The starting design is a nanobody directed at an HP0268 domain-containing protein, and it sits across two of the target's loops and the neighbouring strands. All binding effects and structures described here come from computational prediction, and none has been measured.

Target sequence: MTLKLAKQTKTAKQKTITLEEMEKELAKNNGQKIFYFDHDNPHKDMKAVIEHFEDEGYSVYFKEVRFGLDENDYLYEVHIL

Starting nanobody: QVQLVESGGGLVQAGGSLRLSCAASGSFSNVYEVGWYRQAPGKQREVVATSWSGGSLKYADSVKGRFTISRDNDKNTVDLQMNNLKPEDTADYYCRAIIITDFNILYDYWGQGTQVTVSS

In silico complex, binder last:
């Protein structure tokens, strides 16, 4: 499965990450990392990410980081440890 | 690390104008979003105006046509021009900057605030 990362700017090219790439990032960071995802990821995909890492024995904390005045002015924060 | 310092607050009569400035220790040219927020006594902090990386400007309905947000990348400042001020604009005003790195790290910076009081 492929997920949309938070962009550095709202006009930046959309970057993506796979679950396998997330596992590699966790390994580089002693089994813990915070990921920021674009709001344009389907809810089912965000749920699947959480379930995948919980099934692998991680604690997963999920929240929306909201800002600005638009209904689309938020990001998903996923903290895996 | 980015530090935000607000200035330009004070006491002004209704119908008057103030210009708030937010000075950053780092560049605003690559921020995800920068904006002005306010908090009146006994109320929750609310967004007033934002400017995001694409140059798009957004305003709360209560300030549209009266307030203007602008950036100066040479001075690393974000200003809020407030015209036709009303007593309900009385609040502490805060600058906020959100930076997202190409390593997927989010930094959420707030200034300490500047007080605006609008007398009738």
């Amino acid at each position: 499965m492929t997920l949309k990362l938070a962009k550095q700017t709202k006009t930046a090219k959309q970057k993506t990450i796979t679950l396998e790439e997330m596992e590699k990032e966790l390994a580089k960071n002693n089994g813990q990392k915070i990921f920021y995802f674009d709001h344009d990821n389907p809810h089912k995909d965000m749920k699947a990410v959480i379930e995948h890492f919980e099934d692998e024995g991680y604690s997963v904390y999920f929240k929306e980081v909201r800002f600005g005045l638009d209904e689309n002015d938020y990001l998903y924060e996923v903290h895996i440890l | 690390q980015v530090q935000l310092v607000e200035s330009g607050g004070g006491l002004v009569q209704a119908g008057g104008s103030l210009r708030l400035s937010c000075a950053a220790s780092g560049s605003f040219s690559n921020v995800y979003e920068v904006g002005w927020y306010r908090q009146a006594p006994g109320k929750q902090r609310e967004v007033v105006a934002t400017s995001w990386s694409g140059g798009s400007l957004k305003y709360a309905d209560s300030v549209k046509g009266r307030f203007t947000i602008s950036r100066d990348n040479d001075k690393n400042t974000v200003d809020l021009q407030m015209n036709n001020l009303k007593p309900e604009d009385t609040a502490d005003y805060y600058c906020r900057a959100i930076i997202i790195t190409d390593f997927n790290i989010l930094y959420d910076y707030w200034g300490q605030g500047t007080q605006v009081t609008v007398s009738s």

Numbering is sequential along each chain. Target F67, in one loop, is contacted by the binder's Y32 and E33 from CDR1 and I98 from CDR3. Further along that loop, framework residues Y37 and V47 meet target G68 and L69, and CDR2's K58 pairs with target D70. The other loop, around target A6 to K10, receives Y32, W52, S53, I100 and D102. The binder's N104 and L106 lie against target Y36, on a strand.

The first variant combines S53G and K58L in CDR2. S53 rests on target T9 and hydrogen-bonds to the backbone of K10, while K58 makes the salt bridge to D70. With both mutations present, the binder's hold is predicted to loosen greatly. No reliable bound arrangement emerges. Removing a polar contact from each loop at once may be too much, though the two effects cannot be separated.

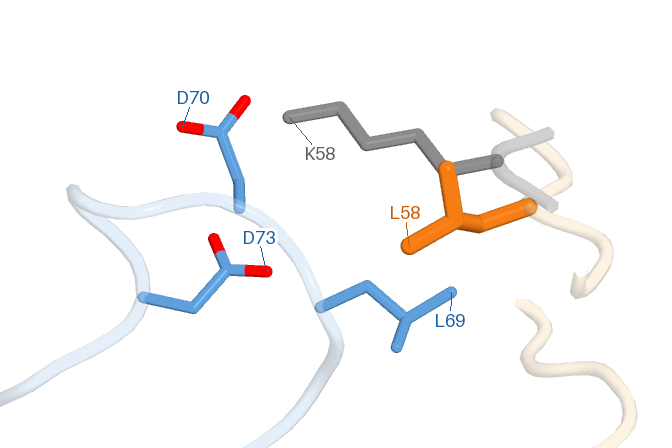
K58L near target L69, D70 and D73, with the old side chain gray, the new one orange and target residues blue. Dashes in these pictures mark polar contacts in a single prediction; the text counts only contacts that most of the models share.

The starting design remains the current lead, and it next receives W52D and S53Q. W52 lies against target K10, whose backbone S53 bonds to. This pair does not appreciably alter predicted binding and is not kept. D52 still contacts K10, Q53 hydrogen-bonds to T9, and the binder's E33 leaves F67 for a salt bridge with K10. The new polar contacts plausibly make up for those lost.

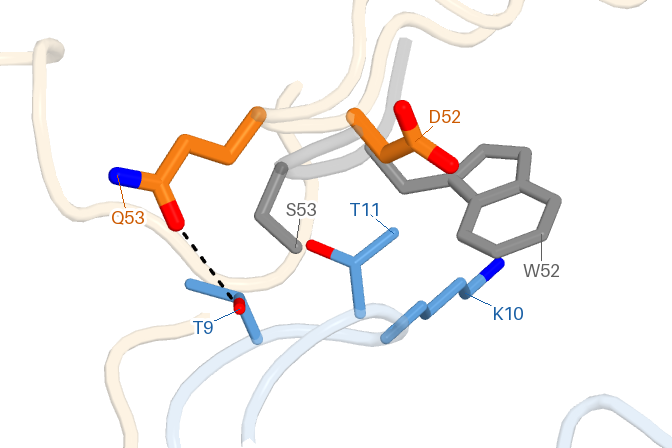
W52D and S53Q beside target T9, K10 and T11.

W52L then comes with N104T. The tryptophan contacts target K10, and the asparagine both packs against target Y36 and bonds to its backbone. This variant is modelled as much the weaker binder, with no convincing placement. Threonine is shorter than asparagine and branches close to the main chain, so it may miss the strand's backbone, but the leucine could also contribute.

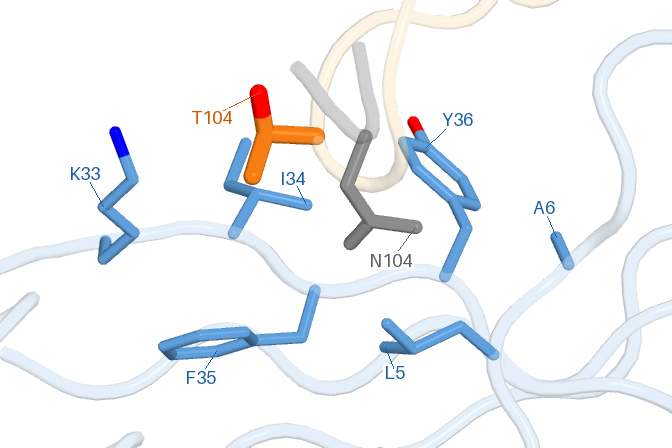
N104T with target Y36 and nearby residues L5, A6 and K33 to F35.

Y32K and W52F change two aromatics: Y32 spans target T9, K10 and F67, and W52 flanks K10. Together they are a major setback for predicted binding. The complex is too uncertain to read, but a lysine at 32 would bring positive charge near the target's own K10 and make a poorer cover for F67.

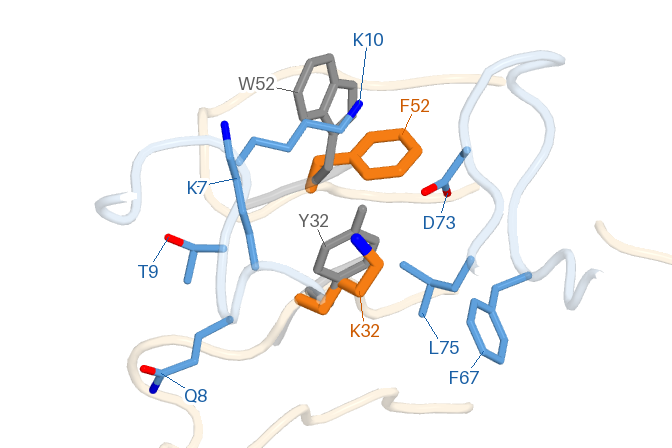
Y32K and W52F among target T9, K10, F67 and D73.

In CDR3, R96M replaces an arginine that only grazes target R66 and F67, and I100H replaces an isoleucine nestled against A6 and Q8. The computed verdict is strongly detrimental. There is no dependable pose to inspect. A flat, polar imidazole may suit the isoleucine's site poorly, although the arginine may matter more than its light contact suggests.

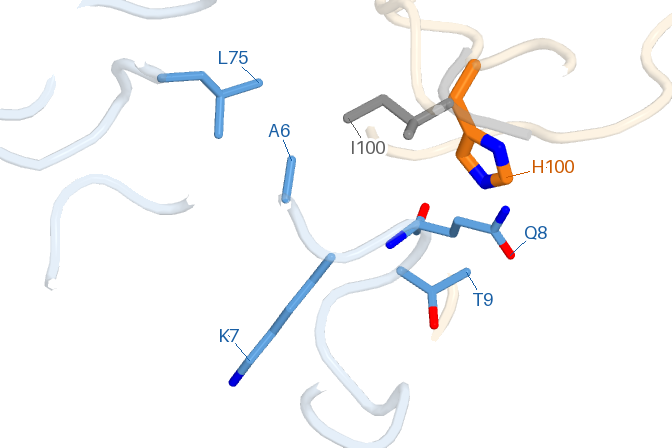
I100H alongside target A6 to T9 and L75.

Next are Y32L and G54D. Y32 bridges target T9, K10 and F67, whereas G54 just brushes T11. Once these are in the sequence, predicted affinity is higher, and this becomes the current lead. L32 keeps T9 and F67 but releases K10, which D54 now contacts. A compact hydrophobe on the phenylalanine and a carboxylate near the lysine make chemical sense, though neither is tested alone. In this lead, binder W52 also reaches F67 and D73, I100 reaches K7 and L75, and K58 pairs with both D70 and D73 while lying close to K10.

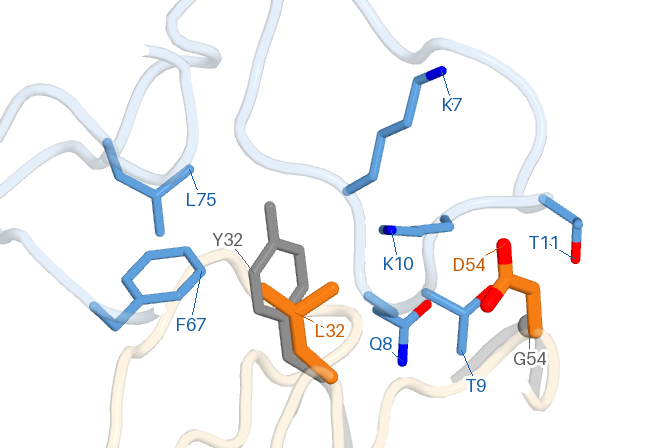
Y32L and G54D around target T9, K10, T11 and F67.

On this background, I100F and T101V alter adjacent CDR3 residues. I100 fits among target A6, K7, Q8 and L75, while T101 hardly meets Q8. With these changes, the modelled grip loosens sharply, and the binder finds no well-defined position. As with histidine earlier, a ring may be the wrong shape at 100, although each was accompanied by another mutation.

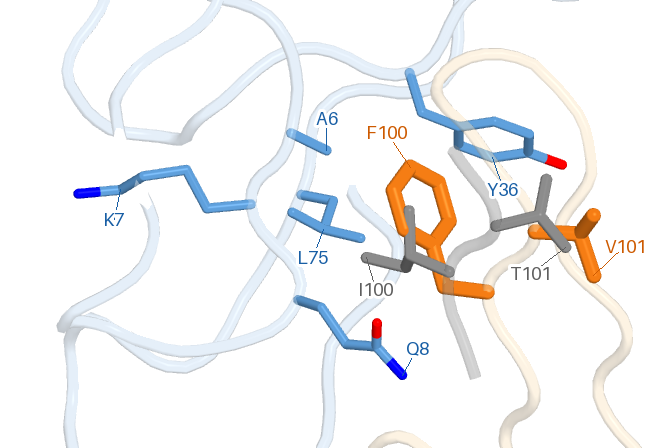
I100F and T101V near target A6, K7, Q8, Y36 and L75.

Y59Q is paired with N104T. Y59, in CDR2, is at the fringe of target L69, and N104 holds the backbone of Y36. The combination greatly reduces predicted binding. Q59 stays peripheral, but T104 loses Y36 and contacts K33 instead. CDR3 appears to shift: binder F103 picks up target L5 and I17, and T101 gains a backbone hydrogen bond with Q8, while I100 loses A6 and K7. Both variants carrying N104T fare badly, suggesting that the asparagine keeps this loop in register.

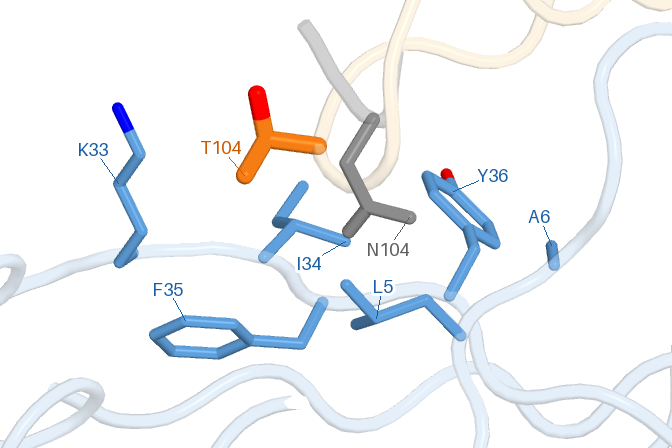
N104T in the region of target K33, I34, F35 and Y36.

W52F now comes with T101D. W52 lies against target K10, F67 and D73, and T101 skims Q8. The variant is predicted to bind about as well as the current lead, which stays. F52 retains the same partners and D101 remains marginal, while binder I100 trades contact with A6 and K7 for a backbone hydrogen bond to Q8. A smaller aromatic can apparently serve at 52, which points toward Y32K as the problem in the earlier pairing.

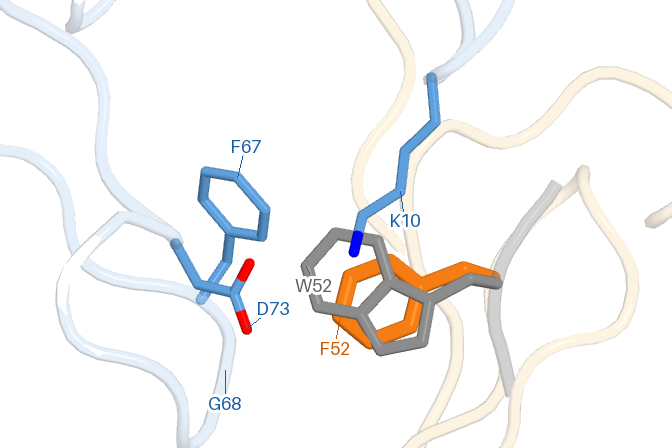
W52F facing target K10, F67, G68 and D73.

V31A trims a CDR1 residue that scarcely reaches target Q8, and K58I removes the lysine that pairs with D70 and D73 and sits near K10. In the model, this is a neutral change for binding, so neither is retained. A31 makes no persistent contact and I58 settles against L69. Binder E33 moves from F67 to the backbone of G68, and D54 loses K10. The salt bridges at 58 seem dispensable, perhaps because new packing and relief from the nearby lysine offset them. That makes S53G the likelier culprit in the first variant.

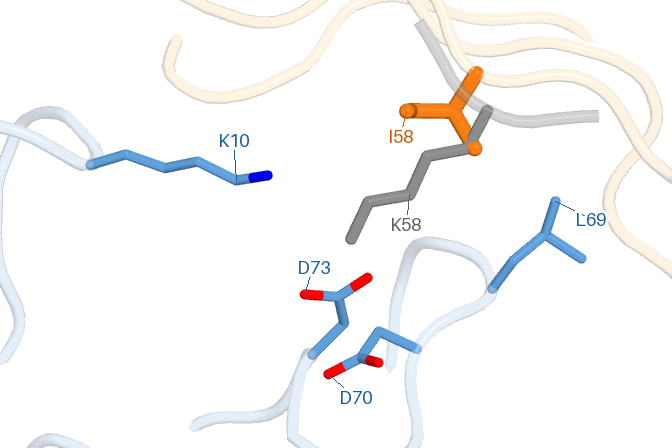
K58I with target K10, L69, D70 and D73.

L32W and L106Q replace two leucines, the first on target T9 and F67, the second on Y36. The computed effect is severely unfavorable, and no trustworthy complex results. Tryptophan could crowd the space between the loops, and glutamine offers the tyrosine ring a less hydrophobic partner. Either could account for the loss.

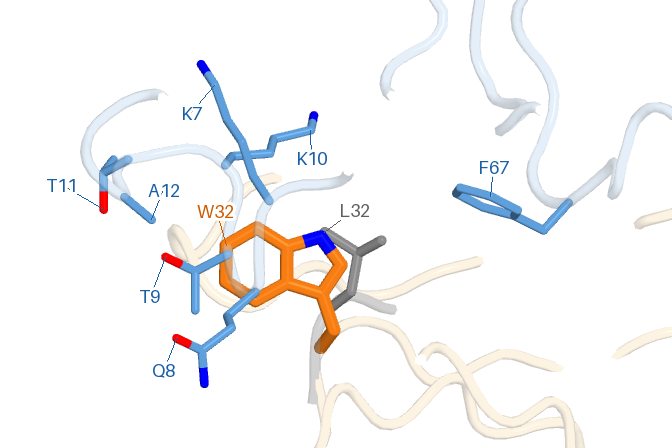
L32W overlaid on the earlier design's pose, near target K7 to A12 and F67.

Another variant joins W52F to D54S. Both original residues contact target K10, and W52 also meets F67 and D73. Affinity is expected to be far lower, and the binding mode is unresolved. Since F52 was tolerated alongside T101D, suspicion falls on losing the carboxylate near K10, or on changing both of that lysine's neighbours together.

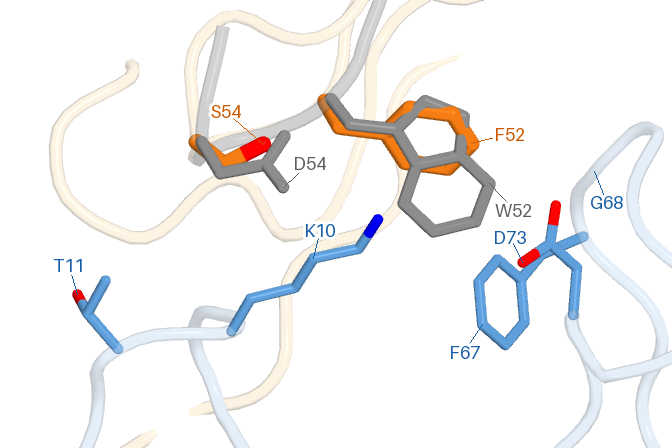
W52F and D54S around target K10, T11, F67 and D73.

D54Y and K58R enlarge two CDR2 side chains, the aspartate beside target K10 and the lysine paired with D70 and D73. With them, the predicted hold slackens considerably. Yet R58 keeps both salt bridges, and Y54 gains hydrogen bonds to target D38 and the K7 backbone, as well as packing with K7, T9, K10 and H39. The cost may lie elsewhere: binder L32 loses T9, W52 loses K10, and S53 loses its bond to the K10 backbone. The tyrosine seems to make its contacts by disturbing the established fit.

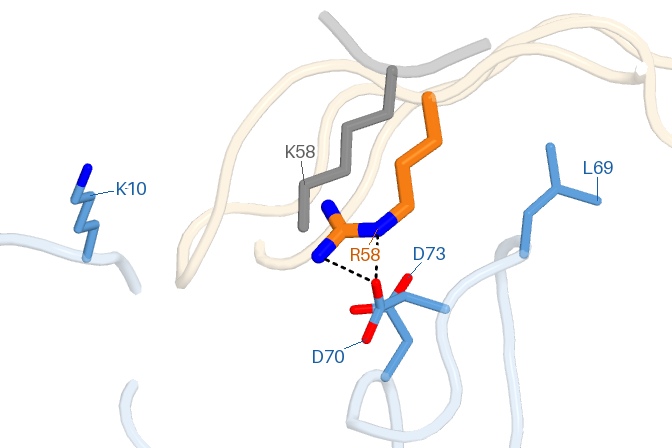
K58R next to target K10, L69, D70 and D73.

Back in CDR3, L106F changes the leucine on target Y36, and D108L changes an aspartate at the edge of V65. This pair cuts predicted binding steeply and leaves no credible docking. Phenylalanine may be too bulky here, or D108 may help shape CDR3, but there are no new contacts to decide between these explanations.

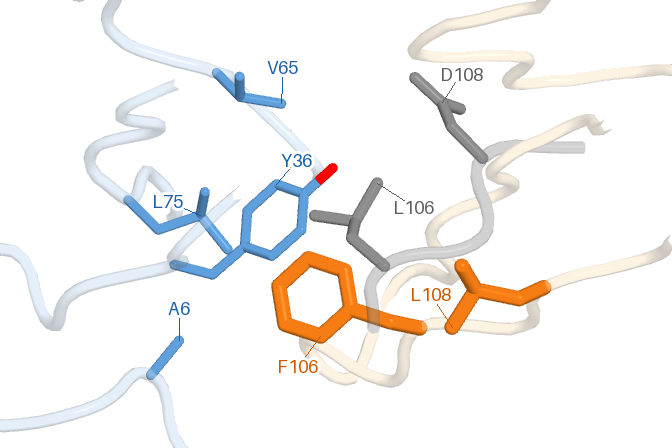
L106F and D108L near target A6, Y36, V65 and L75.

W52K and T101Y replace the tryptophan lying against target K10, F67 and D73 and the threonine that grazes Q8. The result is computed to be a far weaker binder. Y101 remains marginal. K52 forms salt bridges with D70 and D73 but gives up K10 and F67, while binder K58 loses D73. The new lysine seems to compete for acids that were already paired. Aspartate was tolerated at 52 in the starting design, so positive charge or lost contact with K10 may matter more than the missing ring.

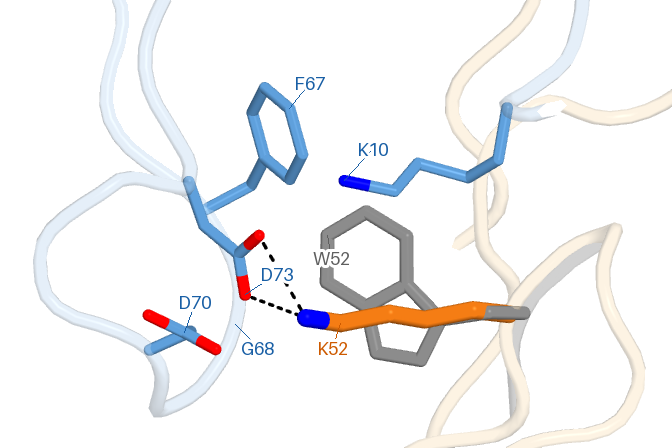
W52K among target K10, F67, G68, D70 and D73.

E33M and K58N each remove a charge. E33 lies on target F67, and K58 pairs with D70 and D73 near K10. These mutations are an improvement for predicted binding, and the variant becomes the current lead. M33 stays on F67, while N58 gives up the salt bridges and only brushes L69. Methionine is probably a better partner for an aromatic ring than a carboxylate is, and asparagine avoids repulsion from K10, but their contributions are not separated.

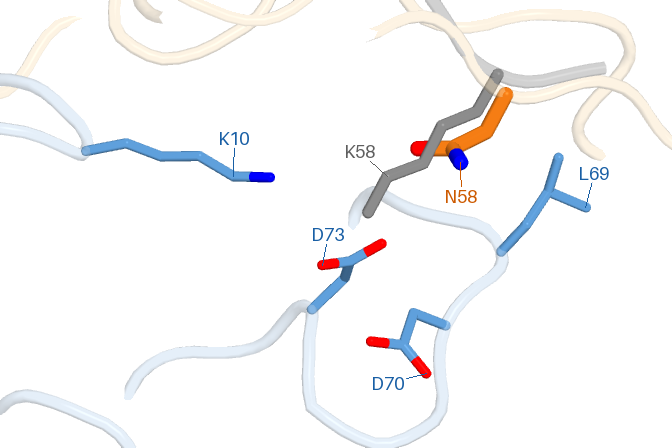
K58N close to target K10, L69, D70 and D73.

This design, carrying Y32L, E33M, G54D and K58N, is the best overall. It is predicted to bind far better than the starting nanobody, with a confidently modelled interface.

Final nanobody: QVQLVESGGGLVQAGGSLRLSCAASGSFSNVLMVGWYRQAPGKQREVVATSWSDGSLNYADSVKGRFTISRDNDKNTVDLQMNNLKPEDTADYYCRAIIITDFNILYDYWGQGTQVTVSS

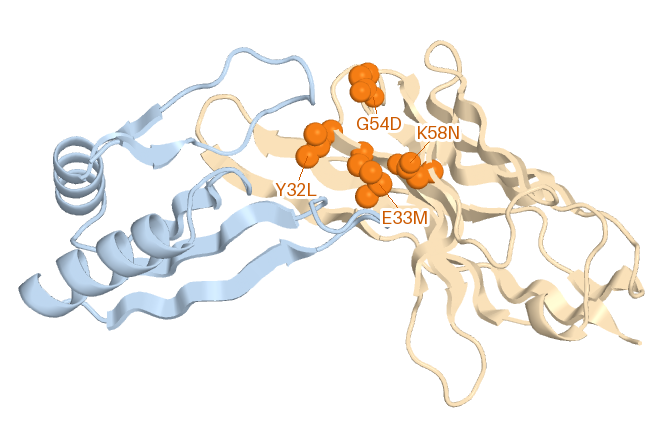
The final complex, with the target pale blue, the binder pale orange and side chains that differ from the start shown as orange spheres.

The predictions favor a largely hydrophobic surround for target F67, supplied by binder L32, M33, W52 and I98. R96 also contacts that ring, and R96 and Y37 hydrogen-bond to the backbone of R66 and F67 respectively, with V47 covering G68 and L69. Around target K10, they favor polar and acidic partners: S53 on its backbone, D54 alongside and S56 hydrogen-bonding to it. In CDR3, they favor the aliphatic I100 against target A6 to Q8 and L75, and N104 and L106 on Y36, while D102 pairs with Q8 and K15.

Because the mutations come in pairs, the cautions are inferences. The predictions argue against lysine at binder positions 32 or 52, tryptophan at 32, rings at 100, and giving up D54, N104 or L106. Positions 58 and 101 look more permissive, and salt bridges to target D70 and D73 appear optional. Extra contacts bring no predicted benefit when they displace those around F67, K10 and Y36.